# A helical minibinder on archaeal prefoldin subunit alpha

The surface that the binder covered on archaeal prefoldin subunit alpha ran along two helices, one from each end of the chain. Aromatic and aliphatic side chains formed a strip there, bordered by acidic and amide groups.

Target sequence: MAGNEEQLQKLYLEFQMLDQHIKQLEKQNTVLNSQMTELIITNQGLEDMKKVKKDTEILVPLSSGIYAKAELKDSNNFIVNVGSNLTIVKDLTSTKKLIETQVDELKKLQENTITELQKYTTKAAMLETEINKIASTVKK

Starting sequence of the 63-residue binder: PSLIDLAEEAVERGDVQAAADYLERAGQELRRNSPDSGSPATRRARSRMRAVYLALLPVLMSQ

Co-folded model of the target and the binder:
């Protein structure tokens, strides 16, 4: 039954590659969730800025639970990184709109990622059935 | 401990027969609970089961 043993090795390697792809997609989905959560929290923070006056005392995080005190110079205009380390100035409304657009883009990527996860998970289950079928014949 | 926990522990100690038995039973349990096969918990369970399966196959194929 040398042909069945060669087929088992091929299917085993294919299953291993599918498992690696599924793990990569699961990590990607976790990253997308984290990115969307961060943007949603930021968007709420921007909404809260409507209530903040110039020269309001704020705490600036330095890391590890340590903060510096500062005064807010401008609660109406924001310095925004728009990619490739390029920054521009945007008002509150424009900044919130940009964030909302970014969340929508991440939702589309997440939808695609979940669709691919379902596809590869189904394929892995089918491959497992085929491997088990062939393996039972080799044992004899 | 869950059936998947038991399967992973059996792999760790080299008990191939026990691991295969726990894995099969875990699969049966998951199918009974599977109206939401896309949930994060179900995906994590399937991922753990695939890792057990991958650990068992080389040993089973060498026999």
């Amino acid at each position: 039954m040398a042909g069945n043993e060669e087929q088992l090795q091929k299917l085993y390697l294919e299953f291993q590659m599918l498992d690696q792809h599924i793990k990569q997609l699961e990590k990607q989905n976790t990253v997308l969730n984290s990115q969307m959560t961060e943007l949603i929290i930021t968007n709420q923070g921007l909404e809260d800025m409507k209530k903040v006056k110039k020269d309001t005392e704020i705490l600036v995080p330095l890391s590890s639970g340590i903060y510096a005190k500062a005064e807010l110079k401008d609660s109406n205009n924001f310095i925004v990184n728009v990619g490739s380390n390029l920054t521009i100035v945007k008002d509150l409304t424009s900044t919130k709109k940009l964030i909302e657009t970014q969340v929508d883009e991440l939702k589309k990527l997440q939808e695609n990622t979940i669709t691919e996860l379902q596809k590869y998970t189904t394929k892995a289950a089918m491959l497992e059935t085929e491997i088990n079928k062939i393996a039972s014949t080799v044992k004899k | 401990p869950s059936l998947i926990d038991l399967a992973e522990e059996a792999v760790e100690r080299g008990d191939v027969q026990a691991a295969a038995d726990y894995l099969e039973r875990a699969g049966q349990e998951l199918r009974r609970n599977s109206p939401d096969s896309g949930s994060p918990a179900t995906r994590r369970a399937r991922s753990r089961m695939r890792a057990v399966y991958l650990a068992l196959l080389p040993v089973l194929m060498s026999q």

Nothing was assayed; all structures and effects on binding were predicted by a model.

The binder met this surface with its third helix. Its Arg50, Tyr53 and Leu54 gathered around target Phe15, while its Leu57, Pro58 and Met61 continued along the strip toward target Tyr12 and Leu8. Each variant was made from the best design so far, called the reference, and compared with it.

## The third helix around target Phe15 and Asp19

The first variant changed binder Ser47 to Lys and Tyr53 to Arg. The serine had grazed target Lys23 and Glu26. The tyrosine had rested against target Phe15, Glu128 and Asn132, hydrogen bonding to Asn132 and the backbone of Glu128. Predicted affinity for the pair was severely compromised, and no reliable bound arrangement emerged. Loss of the aromatic ring was a plausible cause, although the two mutations could not be separated.

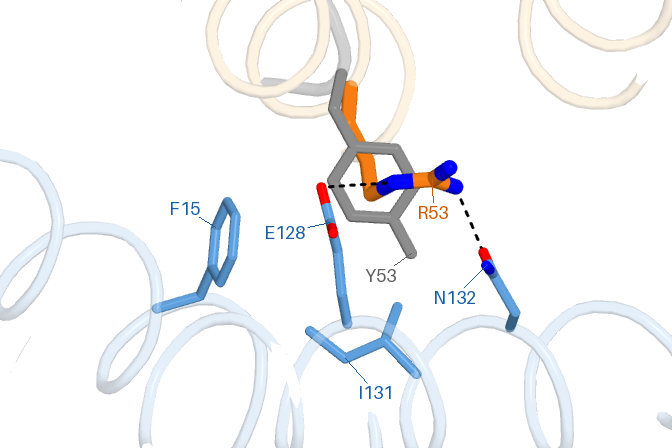
Tyr53 to Arg is shown with the old side chain in gray, the new one in orange, and target Phe15, Glu128, Ile131 and Asn132 in blue. In every panel, a dashed line is a polar contact in that particular model; the discussion ignores those that don't recur across predictions.

Binder Arg50, which lay across target Phe15 and Ile22 and formed a salt bridge with Asp19, was changed to His. According to the prediction, this made the binder far worse at holding the target. The model could no longer place it with confidence. Histidine, shorter and mostly uncharged, probably could not replace the ion pair.

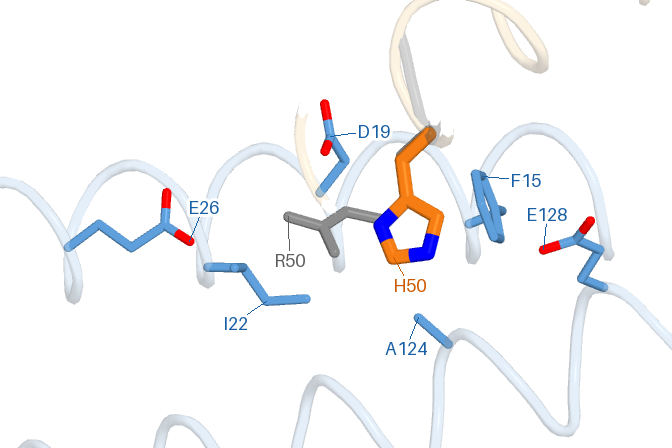
Arg50 to His is superimposed on the reference complex near target Phe15, Asp19 and Ile22.

Binder Arg43 to Ser was combined with Leu54 to Val. The arginine had only brushed target Glu26, Asn29 and Leu117, whereas the leucine sat among target Tyr12, Phe15, Gln16 and Asp19. If these mutations were made, binding would probably be badly compromised. No dependable complex was obtained. Valine may have been too short to fill the leucine's place, but the loss of Arg43 could also have contributed.

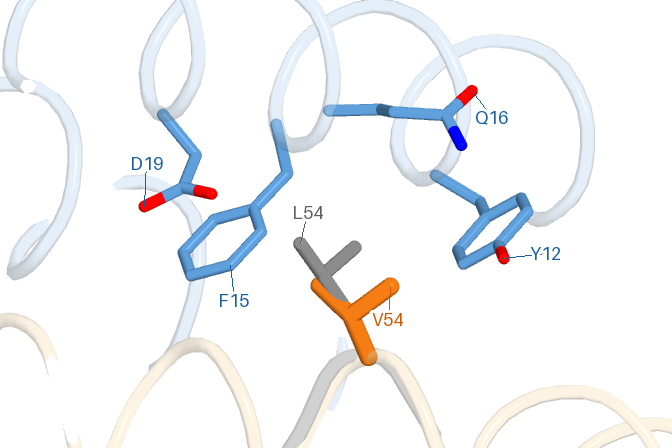
Leu54 to Val is superimposed on the reference complex beside target Tyr12, Phe15, Gln16 and Asp19.

Binder Ser47 to Ala and Tyr53 to Phe each removed a hydroxyl, the first near target Lys23 and Glu26, the second from the residue hydrogen bonded to target Glu128 and Asn132. Computed binding under these mutations was roughly preserved, and the starting design remained the reference. Ala47 made no lasting contact, while Phe53 lay against target Phe15, Glu128 and Ile131. Binder Arg43 gained a salt bridge to target Glu26, and target Tyr12 touched binder Met61 in place of Pro58. The ring at position 53 thus seemed to matter more than its hydrogen bonds, unless the other changes compensated for them.

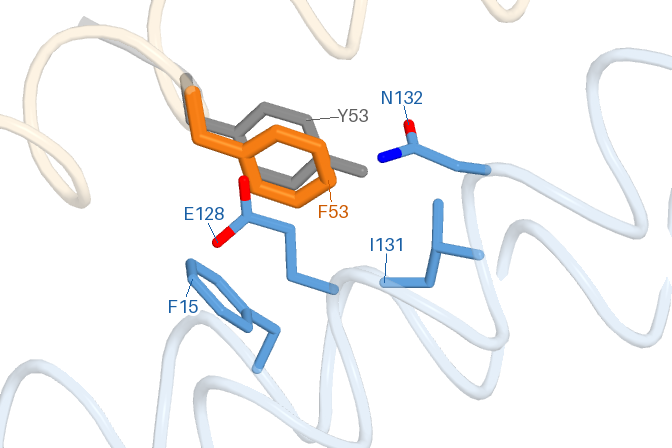
Tyr53 to Phe is shown among target Phe15, Glu128, Ile131 and Asn132.

Binder Arg50 to Ser shortened the side chain that had reached target Phe15, Asp19 and Ile22. This variant was predicted to bind far less avidly than the reference, and its position on the target was uncertain. Serine presumably supplied neither the charge nor the long nonpolar stem of arginine.

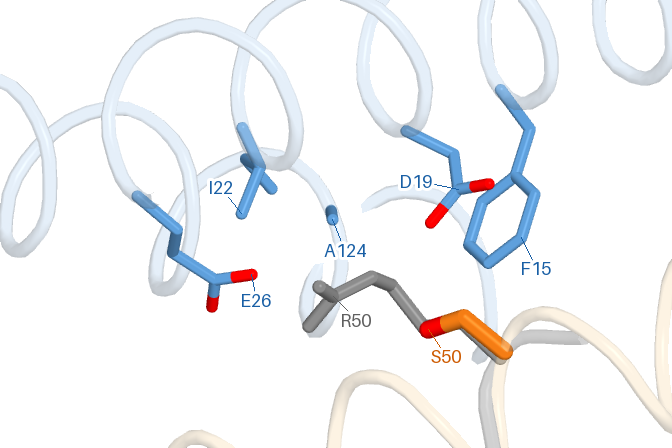
Arg50 to Ser is overlaid on the reference complex near target Phe15, Asp19 and Ile22.

Binder Arg50 to Lys offered a different cation for the salt bridge to target Asp19 and the contacts with Phe15 and Ile22. Modelled affinity was greatly compromised, with no trustworthy arrangement of the two chains. Positive charge alone appeared insufficient. Arginine reaches farther than lysine, and its flat guanidinium group can donate paired hydrogen bonds to a carboxylate, either of which may have mattered here.

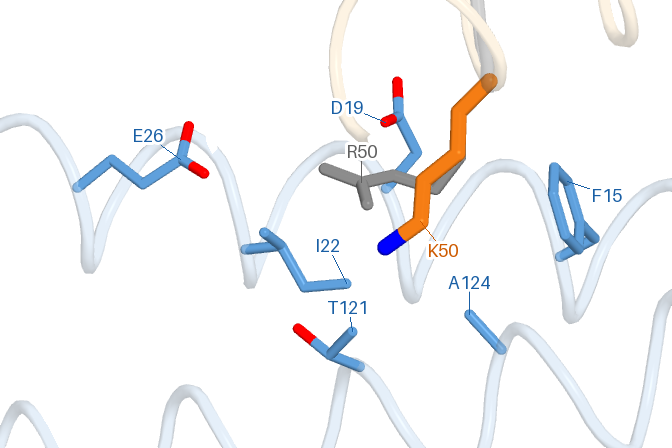
Arg50 to Lys is overlaid on the reference complex near target Phe15, Asp19, Ile22 and Glu26.

## Binder positions outside the contact surface

Binder Arg13 to Glu, in the first helix, was paired with Gln28 to Glu, in the second. Neither original residue had touched the target consistently. According to the prediction, the pair made the binder better at holding the target, and this variant became the reference. Neither glutamate made a steady contact, so the interface did not explain the gain. The more negative charge might have acted through the binder's own fold or through long-range electrostatics, and neither mutation could be credited alone.

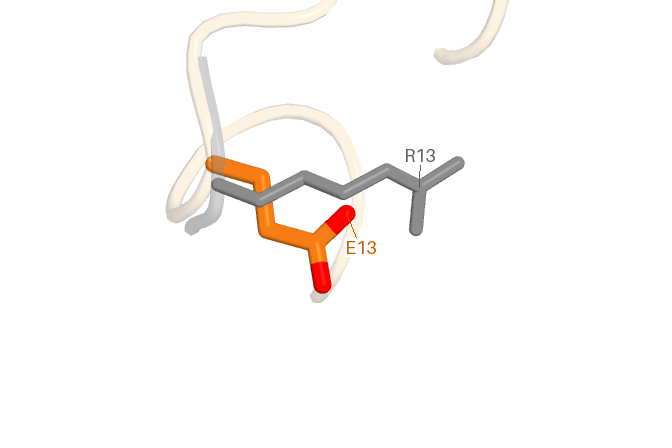
Arg13 to Glu is shown with no target residue close enough to draw.

With both glutamates carried forward, binder Ile4 was changed to Pro in the first helix and Gln63 to His at the chain's end. Neither position had a persistent target partner. If this pair were introduced, binding would probably be heavily compromised. The model found no convincing complex. Proline lacks a backbone amide hydrogen and may have disturbed the helix, though this variant did not isolate it.

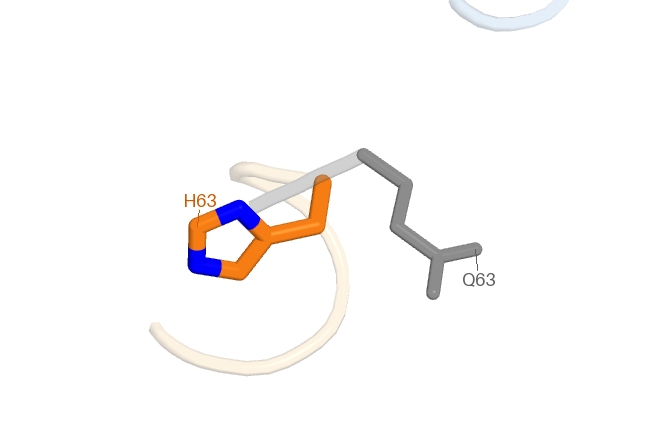
Gln63 to His is overlaid on the reference complex, with no target residue near enough to appear.

## Binder Leu54 and its neighbours

Binder Arg50 to His was next combined with Leu54 to Met. In the reference both residues touched target Phe15 and Asp19, with the arginine also reaching Ile22 and the leucine Tyr12 and Gln16. Predicted binding under these mutations was severely impaired, and no contacts could be assigned reliably. The histidine had been damaging by itself and could have accounted for the result, leaving the effect of methionine unknown.

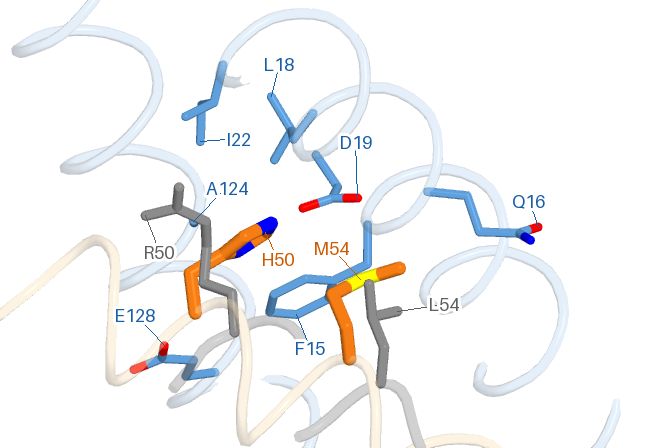
Arg50 to His and Leu54 to Met are shown near target Phe15, Gln16, Asp19 and Ile22.

Binder Tyr53 to Phe and Leu54 to Gly altered adjacent residues, the first hydrogen bonded to target Glu128 and Asn132, the second seated among target Tyr12, Phe15, Gln16 and Asp19. The variant was expected to bind less avidly than the reference. It had no well-defined place on the target. Since Phe53 had been tolerated alongside Ala47, suspicion fell on glycine, which removes the nonpolar side chain and tends to loosen a helix.

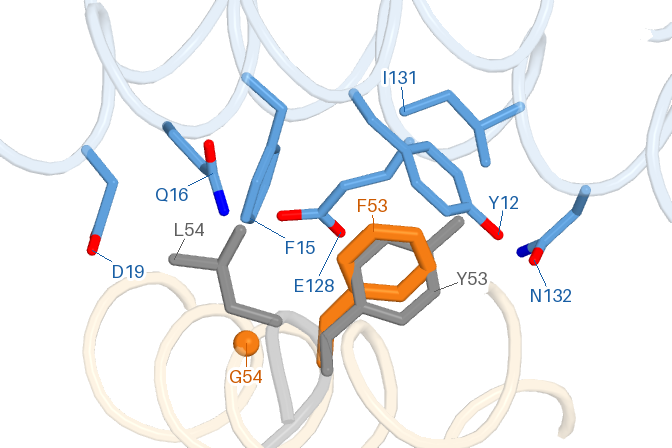
Tyr53 to Phe and Leu54 to Gly are shown with target Tyr12, Phe15, Asp19, Glu128 and Asn132.

## The flanks of the interface

Binder Gln17, a second-helix residue without a steady target contact, was changed to Arg. Computed affinity for this mutation was compromised. Arg17 found no regular partner either, and although binder Tyr53 gained a contact with target Ile131, the contacts offered no clear reason for the decline.

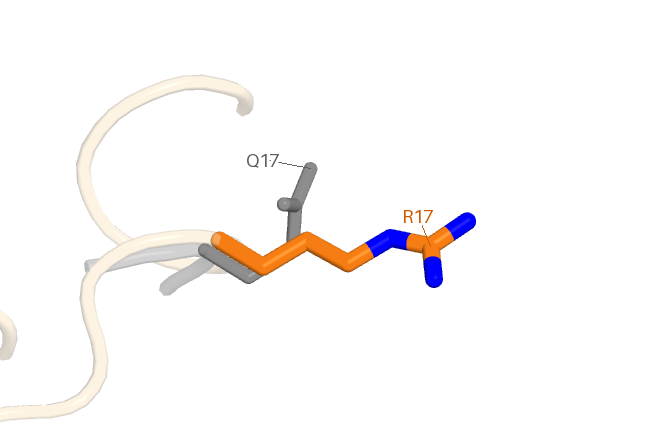
Gln17 to Arg is shown with no target residue within drawing distance.

Binder Arg46 to Leu replaced a third-helix residue that had only skimmed target Thr121. According to the prediction, the binder became much worse at holding the target, and its placement was unreliable. So faint a contact hardly explained the loss. One possibility was that a positive charge suited the nearby acidic target residues Asp19 and Glu26.

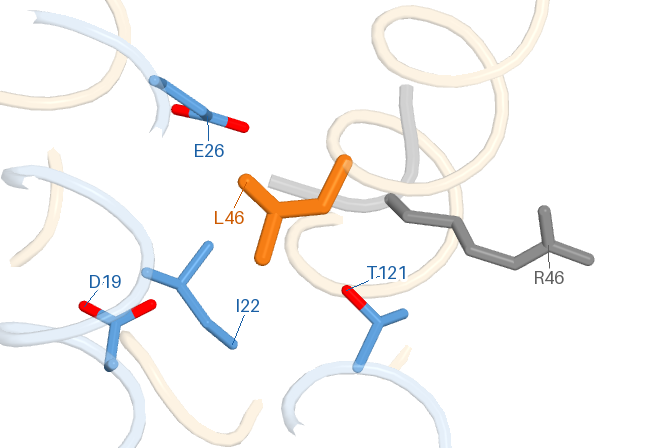
Arg46 to Leu is shown near target Asp19, Ile22, Glu26 and Thr121.

Binder Ser47, in glancing contact with target Lys23 and Glu26, was changed to Asn. If this mutation were made, binding would probably be greatly compromised. No credible bound structure resulted. Together with the earlier alanine and lysine variants, each of which carried a second mutation, this suggested that position 47 favored a small side chain.

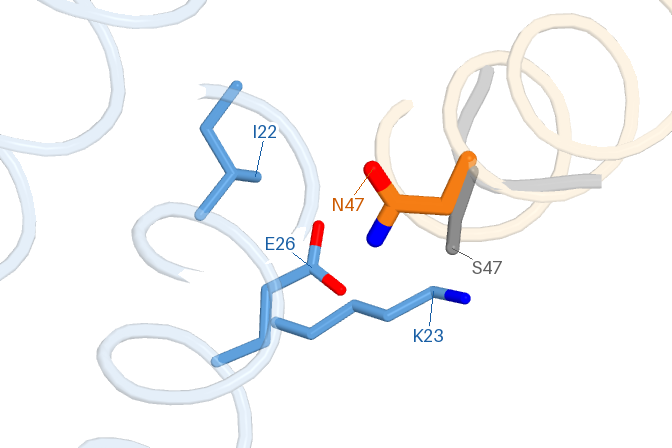
Ser47 to Asn is superimposed on the reference complex beside target Ile22, Lys23 and Glu26.

## The strip from target Ile22 to Tyr12

Binder Arg50 to Gln was paired with Pro58 to Arg. The arginine had bridged to target Asp19 while touching Phe15 and Ile22, and the proline had leaned on target Tyr12. Modelled binding under the pair was strongly impaired, and the geometry of the complex was left in doubt. Neutral glutamine could not keep the salt bridge, which may have been enough, but a bulky cation beside Tyr12 might also have been unfavorable.

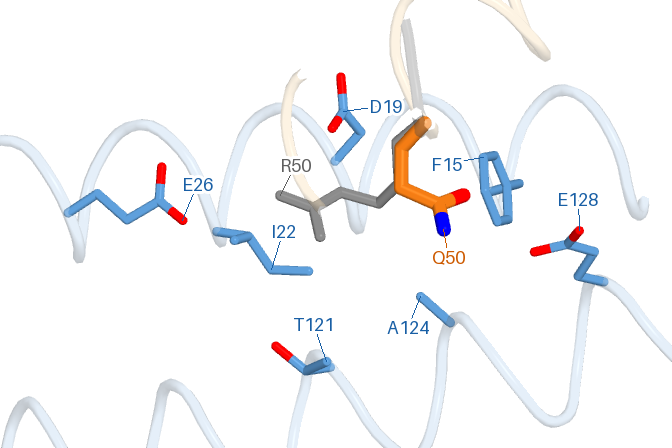
Arg50 to Gln is overlaid on the reference complex near target Phe15, Asp19 and Ile22.

Binder Arg50 to Tyr put an aromatic ring at the position facing target Phe15, Asp19 and Ile22. The variant was predicted to bind less avidly than the reference. The binder sat differently, with Tyr50 hydrogen bonding to target Glu26 and lying against Ile114, Leu117 and Gln118. Tyrosine apparently could not take over the arginine's role, and the alternative arrangement did not make up the difference.

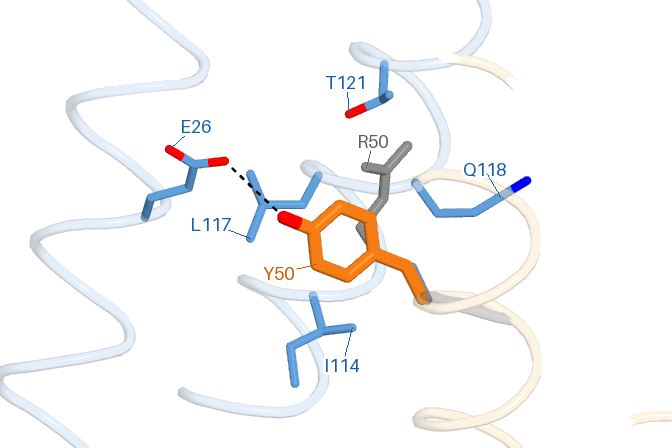
Arg50 to Tyr is shown near target Glu26, Ile114, Leu117 and Gln118, with the reference binder superimposed on the new arrangement.

Binder Leu57, which lay against target Tyr12 and Ile131, was changed to Ile. Predicted affinity was greatly improved, and the variant became the reference. Ile57 kept both partners and added target Leu8. The binder also shifted, engaging its second helix: Val16 met target Val138, and Gln17 hydrogen bonded to the backbone of target Ser136 and Val138. Isoleucine matches leucine in size but branches closer to the backbone, so the gain probably came from a change of shape that let the binder settle over a broader surface.

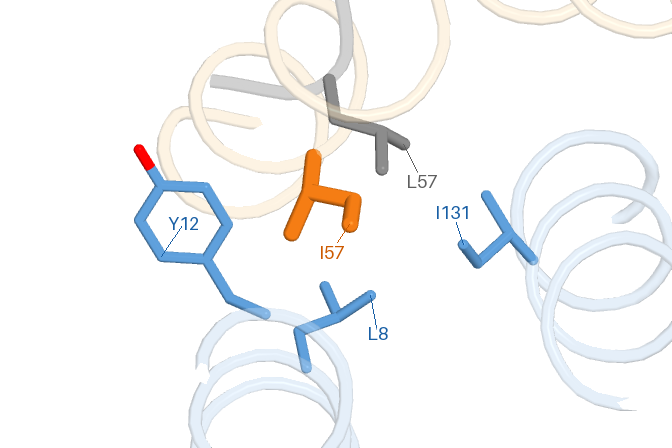
Leu57 to Ile is shown among target Leu8, Tyr12 and Ile131.

## The target's C-terminal helix and tail

Binder Gln63, which now rested on target Val138, was changed to His by itself. According to the prediction, the binder was no better or worse at holding the target, and the mutation was not carried forward. His63 kept the same contact, suggesting a tolerant position. This also pointed toward proline as the cause of the earlier loss with Ile4 to Pro, although the reference had since changed.

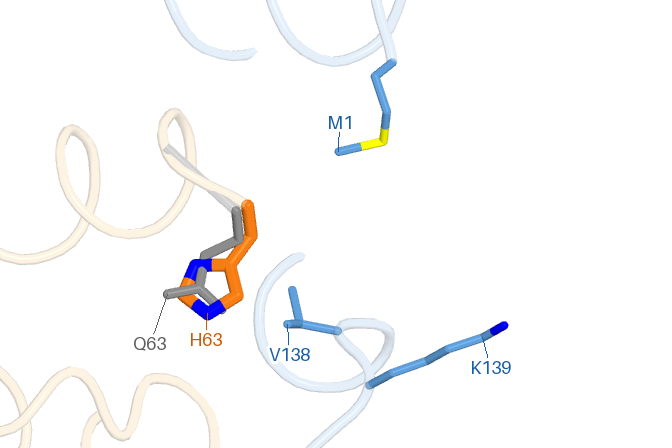
Gln63 to His is shown near target Met1, Val138 and Lys139.

Binder Tyr53 to Glu replaced a ring that touched target Phe15, Glu128, Ile131 and Asn132 and hydrogen bonded to the last of these. If this mutation were made, binding would probably be severely compromised. The model gave no secure placement. Glutamate likely both removed nonpolar packing and brought a repelling charge near target Glu128.

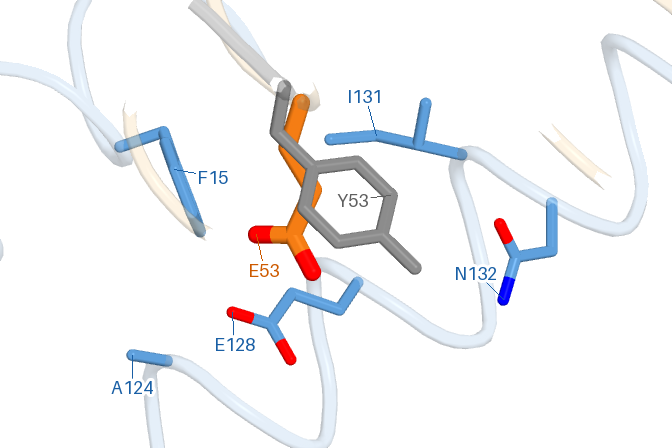
Tyr53 to Glu is overlaid on the reference complex among target Phe15, Glu128, Ile131 and Asn132.

## The interface as a whole

The best design carried Arg13 to Glu, Gln28 to Glu and Leu57 to Ile. It was predicted to bind far better than the starting design, and its interface was modelled with confidence.

Final sequence: PSLIDLAEEAVEEGDVQAAADYLERAGEELRRNSPDSGSPATRRARSRMRAVYLALIPVLMSQ

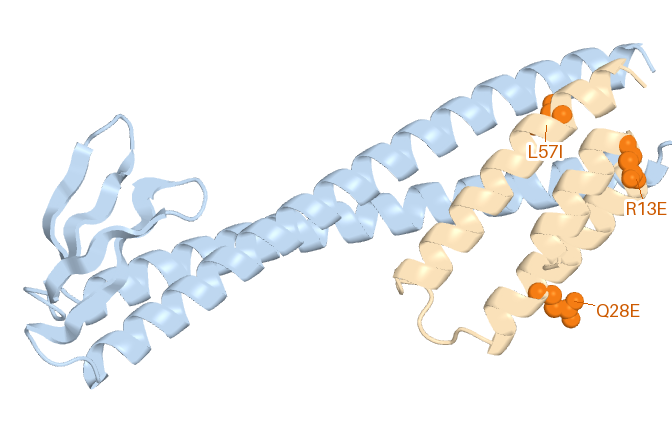
The whole final complex is shown with the target in pale blue, the binder in pale orange, and binder Glu13, Glu28 and Ile57 as orange spheres.

The predictions favored a binder helix that covered the nonpolar strip of target Leu8, Tyr12, Phe15 and Ile131 and formed an ion pair with Asp19. On the binder, this meant arginine at position 50, where even lysine fell far short, and an aromatic ring at 53. Leucine was the best residue seen at 54, though its alternatives came only in double mutations. Isoleucine was strongly preferred to leucine at 57. Binder Pro58, Leu60 and Met61 extended the nonpolar face, while Val16, Gln17 and Ala20 met the target's C-terminal stretch.

Around this core, the predictions favored keeping binder Arg46, Gln17 and a small residue at 47, along with the pair of glutamates at 13 and 28. They argued against replacing Arg50 or placing a charge at 53 and, less certainly, against shrinking Leu54 or putting proline at position 4.